Mutating a minibinder against a Novosphingobium thioredoxin

The target was a thiol-disulfide isomerase/thioredoxin from Novosphingobium.

Target sequence: MRALSIALCGAFLATSPLHAQLPTGGGQVILLGARWCAPCMAEWRDLAALAAAAKPDQVVLAWVDRPIPPPPALAGQVAVMPADQARELALRLGGEGFGLPMATYAPAGRRACAPWRSPLRPKDLEPLRQLCGQ

Starting binder sequence: MEKEFEDFFDEVIKEYEKEFGKDSEKHRIPPMFFKSFFRHYRGKEGKSIEEIIEDFMEIFDIYFEYFPEDEEERRAFREFFRIFRRKMRKYFA

Backbone model:
Amino acid sequence: MRALSIALCGAFLATSPLHAQLPTGGGQVILLGARWCAPCMAEWRDLAALAAAAKPDQVVLAWVDRPIPPPPALAGQVAVMPADQARELALRLGGEGFGLPMATYAPAGRRACAPWRSPLRPKDLEPLRQLCGQ
Amino acid sequence: MEKEFEDFFDEVIKEYEKEFGKDSEKHRIPPMFFKSFFRHYRGKEGKSIEEIIEDFMEIFDIYFEYFPEDEEERRAFREFFRIFRRKMRKYFA
Repeated sequence: MRALSIALCGAFLATSPLHAQLPTGGGQVILLGARWCAPCMAEWRDLAALAAAAKPDQVVLAWVDRPIPPPPALAGQVAVMPADQARELALRLGGEGFGLPMATYAPAGRRACAPWRSPLRPKDLEPLRQLCGQ
Repeated sequence: MEKEFEDFFDEVIKEYEKEFGKDSEKHRIPPMFFKSFFRHYRGKEGKSIEEIIEDFMEIFDIYFEYFPEDEEERRAFREFFRIFRRKMRKYFA
């Protein structure tokens, strides 16, 4: 298993996740959404709890239409994926007719696993990770 | 009951799209937003109408706090909600 360290720019934390490595060595919990996706907003209310429960995995916001930063209190804890990368991932996981919301887990050094197709709650983290077949 | 509520929203969407449907890309967002809400709700059995309305209002408040890109997007939602409120009043009359 290969681990790649990801250097973080102070202002641009969102550029790291596609290499599937975090500074801490944890995996990524990726939340795919869009501003036209009403149920994606339900994840927003739980974002702090989700980020805390996910540790040492990092939560990554992946908005397919445009990057939307997390609330300021979470800026150091939750990363943001560029929209082109988020859309590419959504297409890979769901095909051209992909539905939102989706979530996926990317173990450290590995590609994202099968998608979760509902808003992700903290209690869903273990079932989400199990979709990797580990 | 689920069909009646869904038919109500379809009427709101049709009226909105008749008046605003070709104005801009931003005017397409409110119908998509509402359709995504009801697609998700269709997978959640056992909710009362009151619970559905409360869920919608909570999600809508989150949207308005964090997500509109500009005033055009906010206005598109205000016009959609104006039509929604007018029809809701007739529905409960």

All structures and binding effects described here were predicted by computation, and none was measured.

The first round made the mutation Arg39→Met in the binder's second helix, where the arginine had no steady contact with the target. Predicted binding was essentially unchanged, and the starting design remained the baseline, the best design so far. Methionine found no lasting partner either.

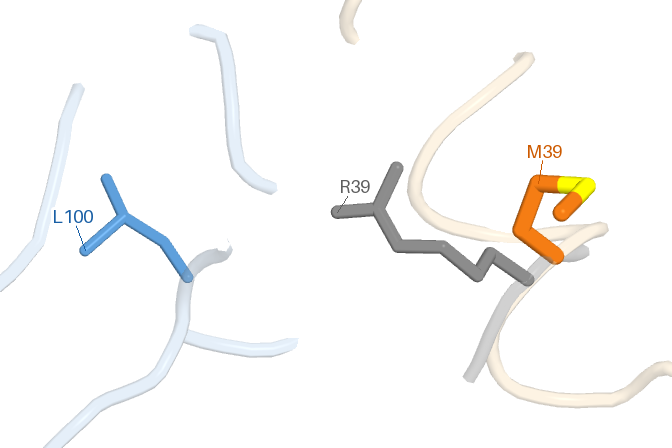
Binder Arg39→Met near target Leu100, with the old side chain gray, the new one orange and target residues blue. In every panel, a dashed line is a polar contact in that particular model; the discussion ignores those that don't recur across predictions.

Round two tried Arg39→Val at the same unengaged position. The result was again neutral. Valine made no steady contact, and although binder Glu69 lost its salt bridge to target Arg35, the position appeared largely indifferent to charge and size.

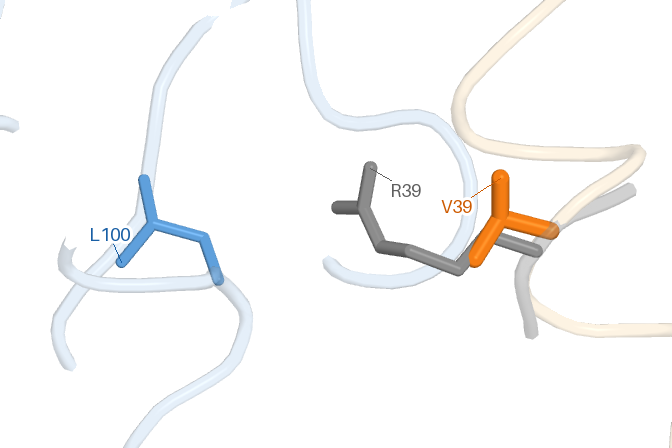
Binder Arg39→Val near target Leu100.

In round three, Pro68→Trp replaced a loop residue, just after the binder's third helix, that only grazed target Arg66. Predicted binding stayed about level. The much larger tryptophan also merely brushed Arg66, so its extra surface apparently went unused.

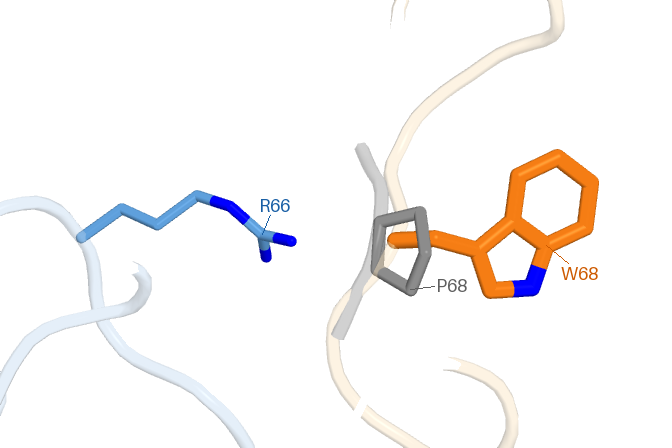
Binder Pro68→Trp beside target Arg66.

Round four, Tyr66→Phe, removed the hydroxyl from a third-helix residue that lay against target Trp44. This made no appreciable difference to the prediction. Phenylalanine kept the contact, suggesting that the hydroxyl contributed little.

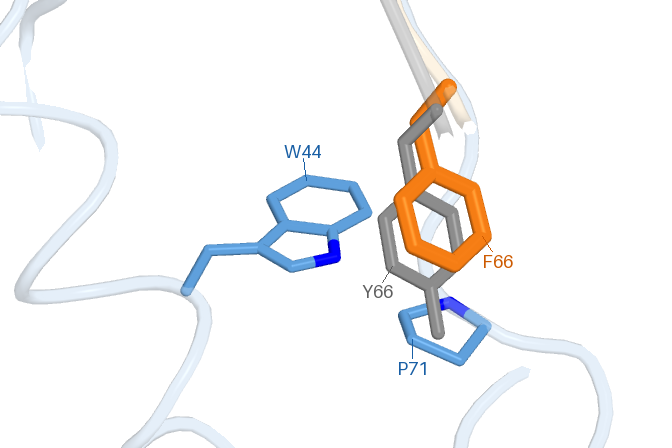
Binder Tyr66→Phe with target Trp44 and Pro71.

Round five put a small amide in place of the same ring against target Trp44, through Tyr66→Asn. The variant was a better predicted binder and became the baseline. Asparagine still touched Trp44, while binder Glu58 stopped packing against target Arg45. An aromatic ring was evidently unnecessary here, but the contacts did not explain the gain.

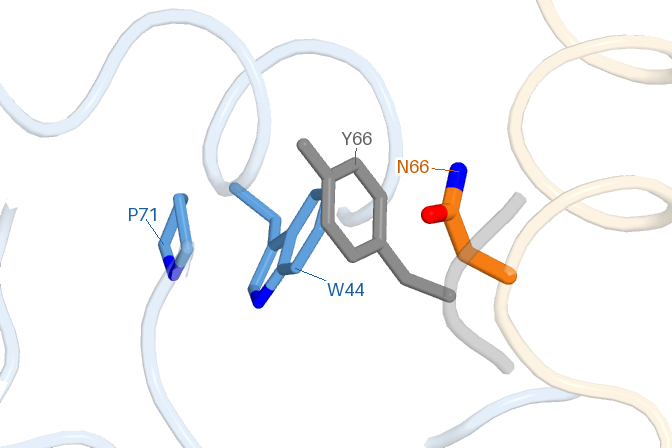
Binder Tyr66→Asn with target Trp44 and Pro71.

Round six tested Glu69→Tyr in the binder's loop, where the glutamate formed salt bridges with target Arg35 and Arg66 and rested against the latter. A predicted loss followed. Tyrosine hardly reached either arginine, and binder Ile62 lost contact with target Met41. Binder Glu73 picked up a salt bridge to Arg66, but this apparently could not replace a negative charge placed between the arginines.

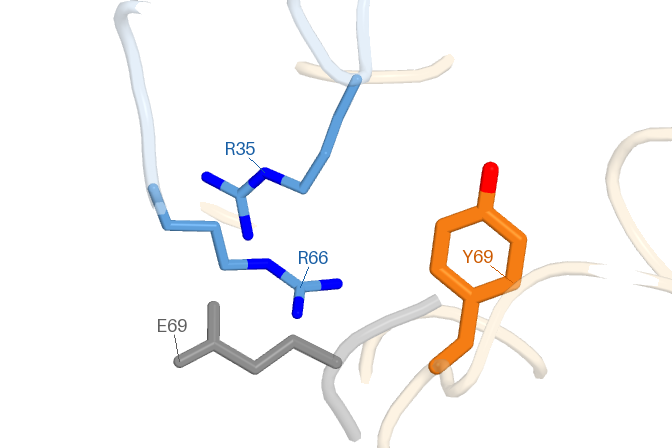
Binder Glu69→Tyr with target Arg35 and Arg66.

In round seven, Ile62→Ala shortened a third-helix side chain that packed against target Met41 and Arg45. The predicted loss was large. Alanine scarcely touched either residue, probably because a methyl group could not fill the space against the methionine and the arginine's hydrocarbon stem.

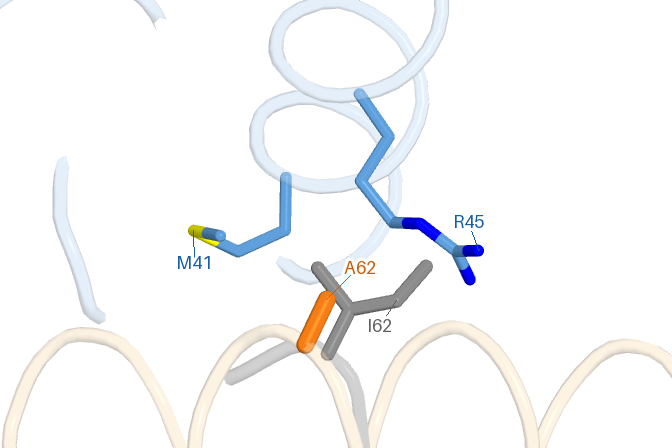
Binder Ile62→Ala with target Met41 and Arg45.

Round eight exchanged that isoleucine, with its contacts to target Met41 and Arg45, by Ile62→Pro. This was a far poorer predicted binder. Proline only skimmed target Met41, Trp44 and Arg45. Binder Phe67 also parted from target Trp63, and binder Glu69 lost its salt bridge to target Arg66. Besides filling the space poorly, proline lacks a backbone NH and may have distorted the helix leading into the loop.

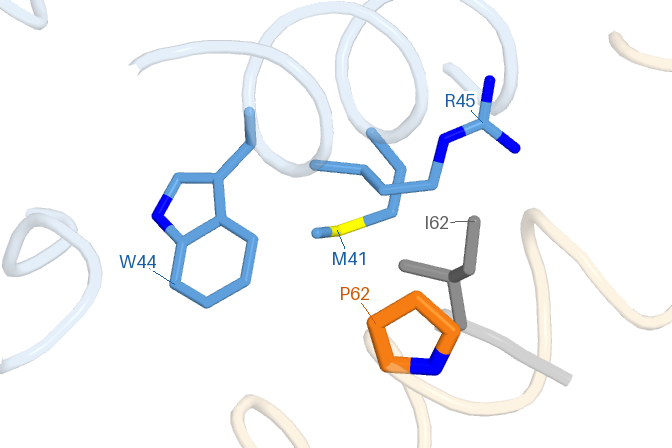
Binder Ile62→Pro with target Met41, Trp44 and Arg45.

Round nine, Phe67→Tyr, added a hydroxyl to the loop residue nestled among target Met41, Trp44, Trp63 and Ile68. It brought a large predicted loss. Tyrosine retained only Met41, and binder Glu69 lost both its salt bridge to target Arg35 and its packing against target Arg66. The hydrophobic pocket probably offered neither room nor a partner for the hydroxyl, displacing the loop.

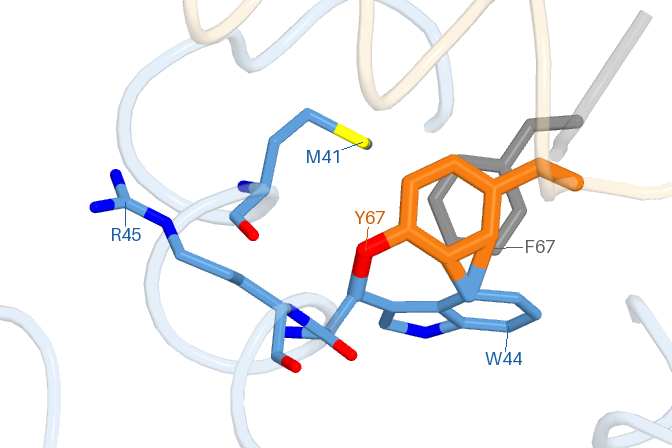
Binder Phe67→Tyr with target Met41, Trp44 and Arg45, the old binder laid onto the new pose.

Round ten introduced Phe37→Asp in the second helix, where the ring touched target Ala38. The variant was a much poorer predicted binder. It could not be placed reliably on the target, so its contacts were unknown. A charge in this nonpolar setting may have upset the interface, the binder's own packing, or both.

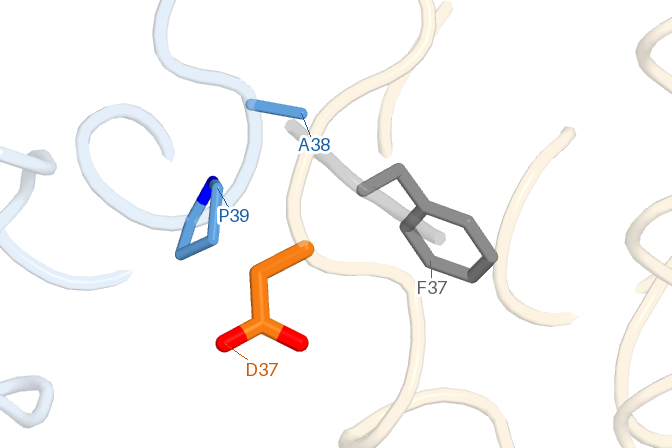
Binder Phe37→Asp with target Ala38 and Pro39, the variant laid onto the earlier design's pose.

In round eleven, Lys26→Tyr changed a second-helix residue in marginal contact with target Arg35. The outcome was a predicted loss. Tyrosine made no steady contact with the target. Removing a positive charge near an arginine might have been expected to help, and the contacts left the result unexplained.

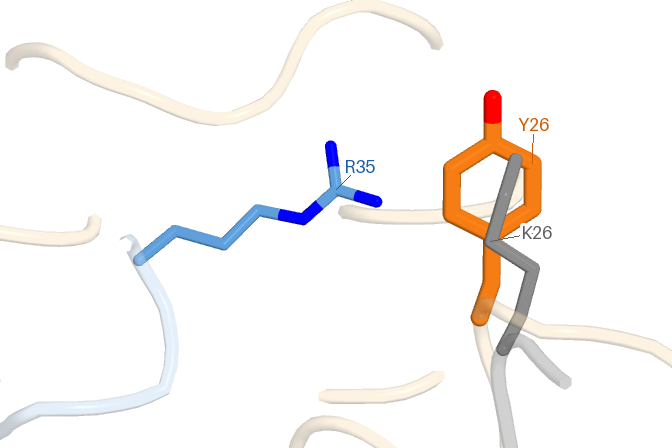
Binder Lys26→Tyr near target Arg35.

Round twelve, Glu73→Asp, shortened a fourth-helix residue that both packed against target Arg35 and formed a salt bridge with it. This gave a poorer predicted binder. Aspartate kept the salt bridge but not the packing, and binder Glu69 no longer rested on target Arg66. Side-chain length therefore seemed to matter along with charge.

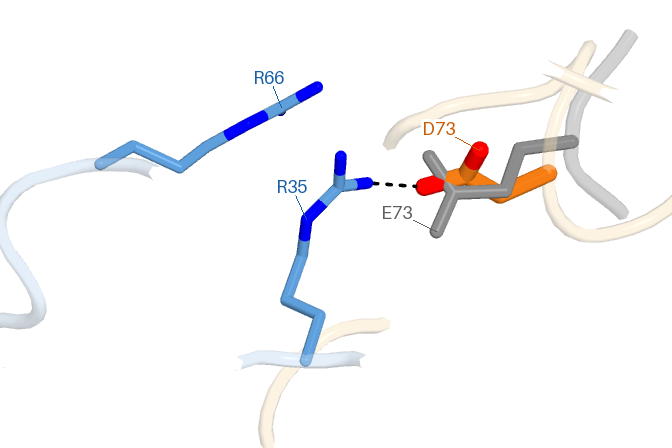
Binder Glu73→Asp with target Arg35 and Arg66.

Round thirteen made Ser36→Trp in the binder's second helix. The serine had hydrogen-bonded to the backbone of target Trp36 and Ala38 and touched target Cys37. A large predicted loss resulted, and the model settled on no trustworthy arrangement of the complex. Tryptophan was probably too bulky so close to the target's backbone and unable to reproduce the serine's hydrogen bonds.

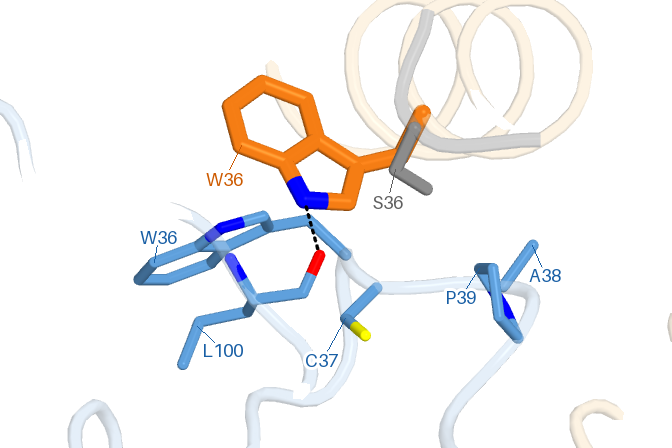
Binder Ser36→Trp with target Trp36, Cys37, Ala38, Pro39 and Leu100.

In round fourteen, Tyr63→His altered a third-helix residue lying against target Arg35 and Met41. This produced a predicted gain, and the variant, still carrying Asn66, became the baseline. Histidine preserved the packing and added a hydrogen bond to the backbone of Arg35. Its smaller ring probably placed a nitrogen where the tyrosine could offer no polar group.

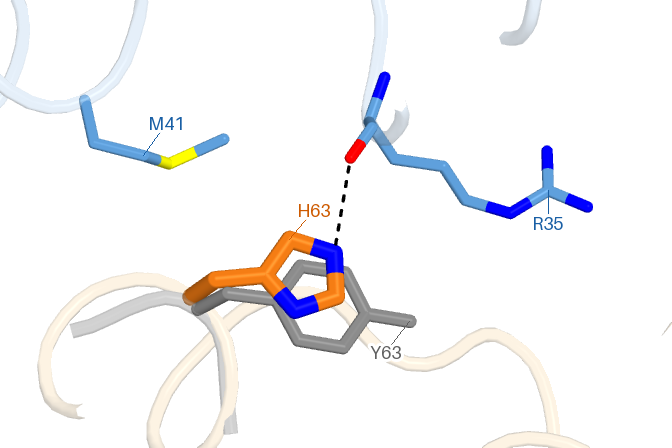
Binder Tyr63→His with target Arg35 and Met41.

Round fifteen, Ile62→Tyr, enlarged a residue that now packed against target Met41, Trp44 and Arg45. The variant proved a far poorer predicted binder. Tyrosine kept Trp44 and Arg45 but lost Met41. Binder His63 lost its backbone hydrogen bond, while binder Ile59 and Glu73 stopped packing against target Ala42 and Arg35, respectively. Together with the alanine and proline results, this suggested a site closely matched to isoleucine's size and shape.

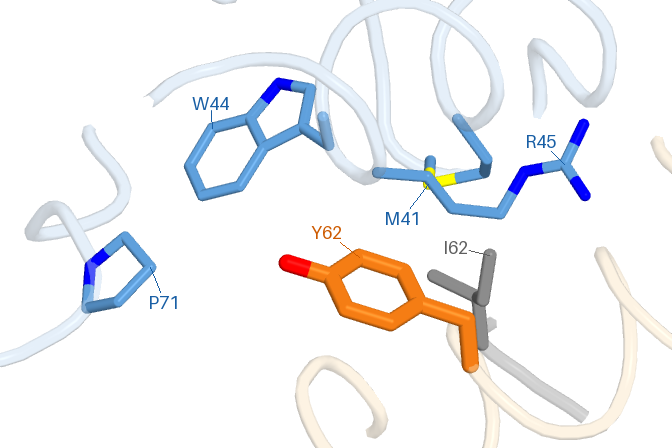
Binder Ile62→Tyr with target Met41, Trp44, Arg45 and Pro71.

Round sixteen applied Phe33→Tyr to a second-helix ring in contact with target Trp36, Cys37, Ala38 and Met41. The predicted loss was large. Tyrosine lost Cys37 while keeping the others, and binder Ile62 came away from target Met41. As at binder position 67, a hydroxyl probably fitted badly into a snug, nonpolar site.

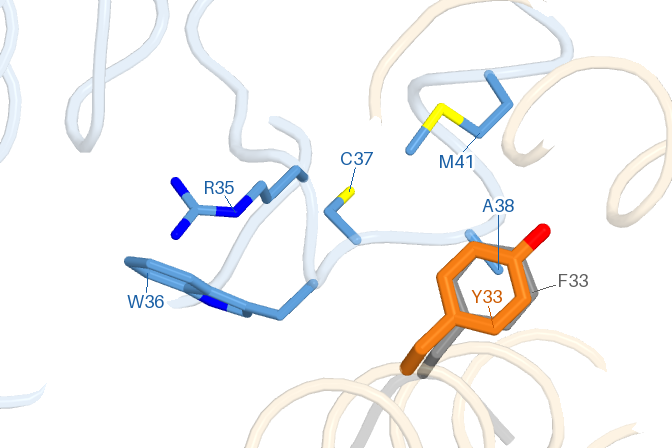
Binder Phe33→Tyr with target Arg35, Trp36, Cys37, Ala38 and Met41.

The best design overall carried Tyr63→His/Tyr66→Asn. It was a far better predicted binder than the starting design, and its interface was modelled with confidence.

Final binder sequence: MEKEFEDFFDEVIKEYEKEFGKDSEKHRIPPMFFKSFFRHYRGKEGKSIEEIIEDFMEIFDIHFENFPEDEEERRAFREFFRIFRRKMRKYFA

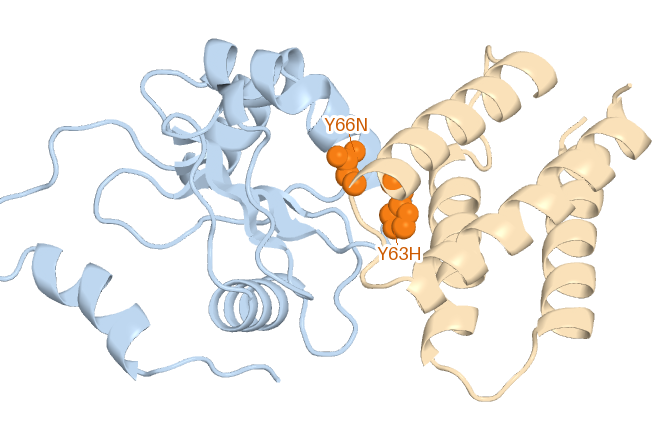
The final complex, with the target pale blue, the binder pale orange and the side chains that differ from the start as orange spheres.

Against this target, the predictions favored closely fitted nonpolar side chains around the target's Met41: phenylalanine at binder positions 33 and 67, and isoleucine at 62. Adding a hydroxyl to either ring, or replacing the isoleucine with alanine, proline or tyrosine, was heavily penalized, as was aspartate in place of binder Phe37. Binder Ile29 and Met32 covered target Trp36, and binder Ile59 lay against target Ala38, Met41 and Ala42, though these were never varied.

The favored polar contacts came from a small serine at binder position 36 and a histidine at 63, both bonding to the target's backbone, and from full-length glutamates at 69 and 73 facing target Arg35. Bulk at 36, tyrosine at 69 and a shorter acid at 73 were changes to avoid. Asparagine was preferred to an aromatic ring at binder position 66, and lysine to tyrosine at 26, for reasons that remained unclear, while the substitutions tried at 39 and 68 left predicted binding much as it was.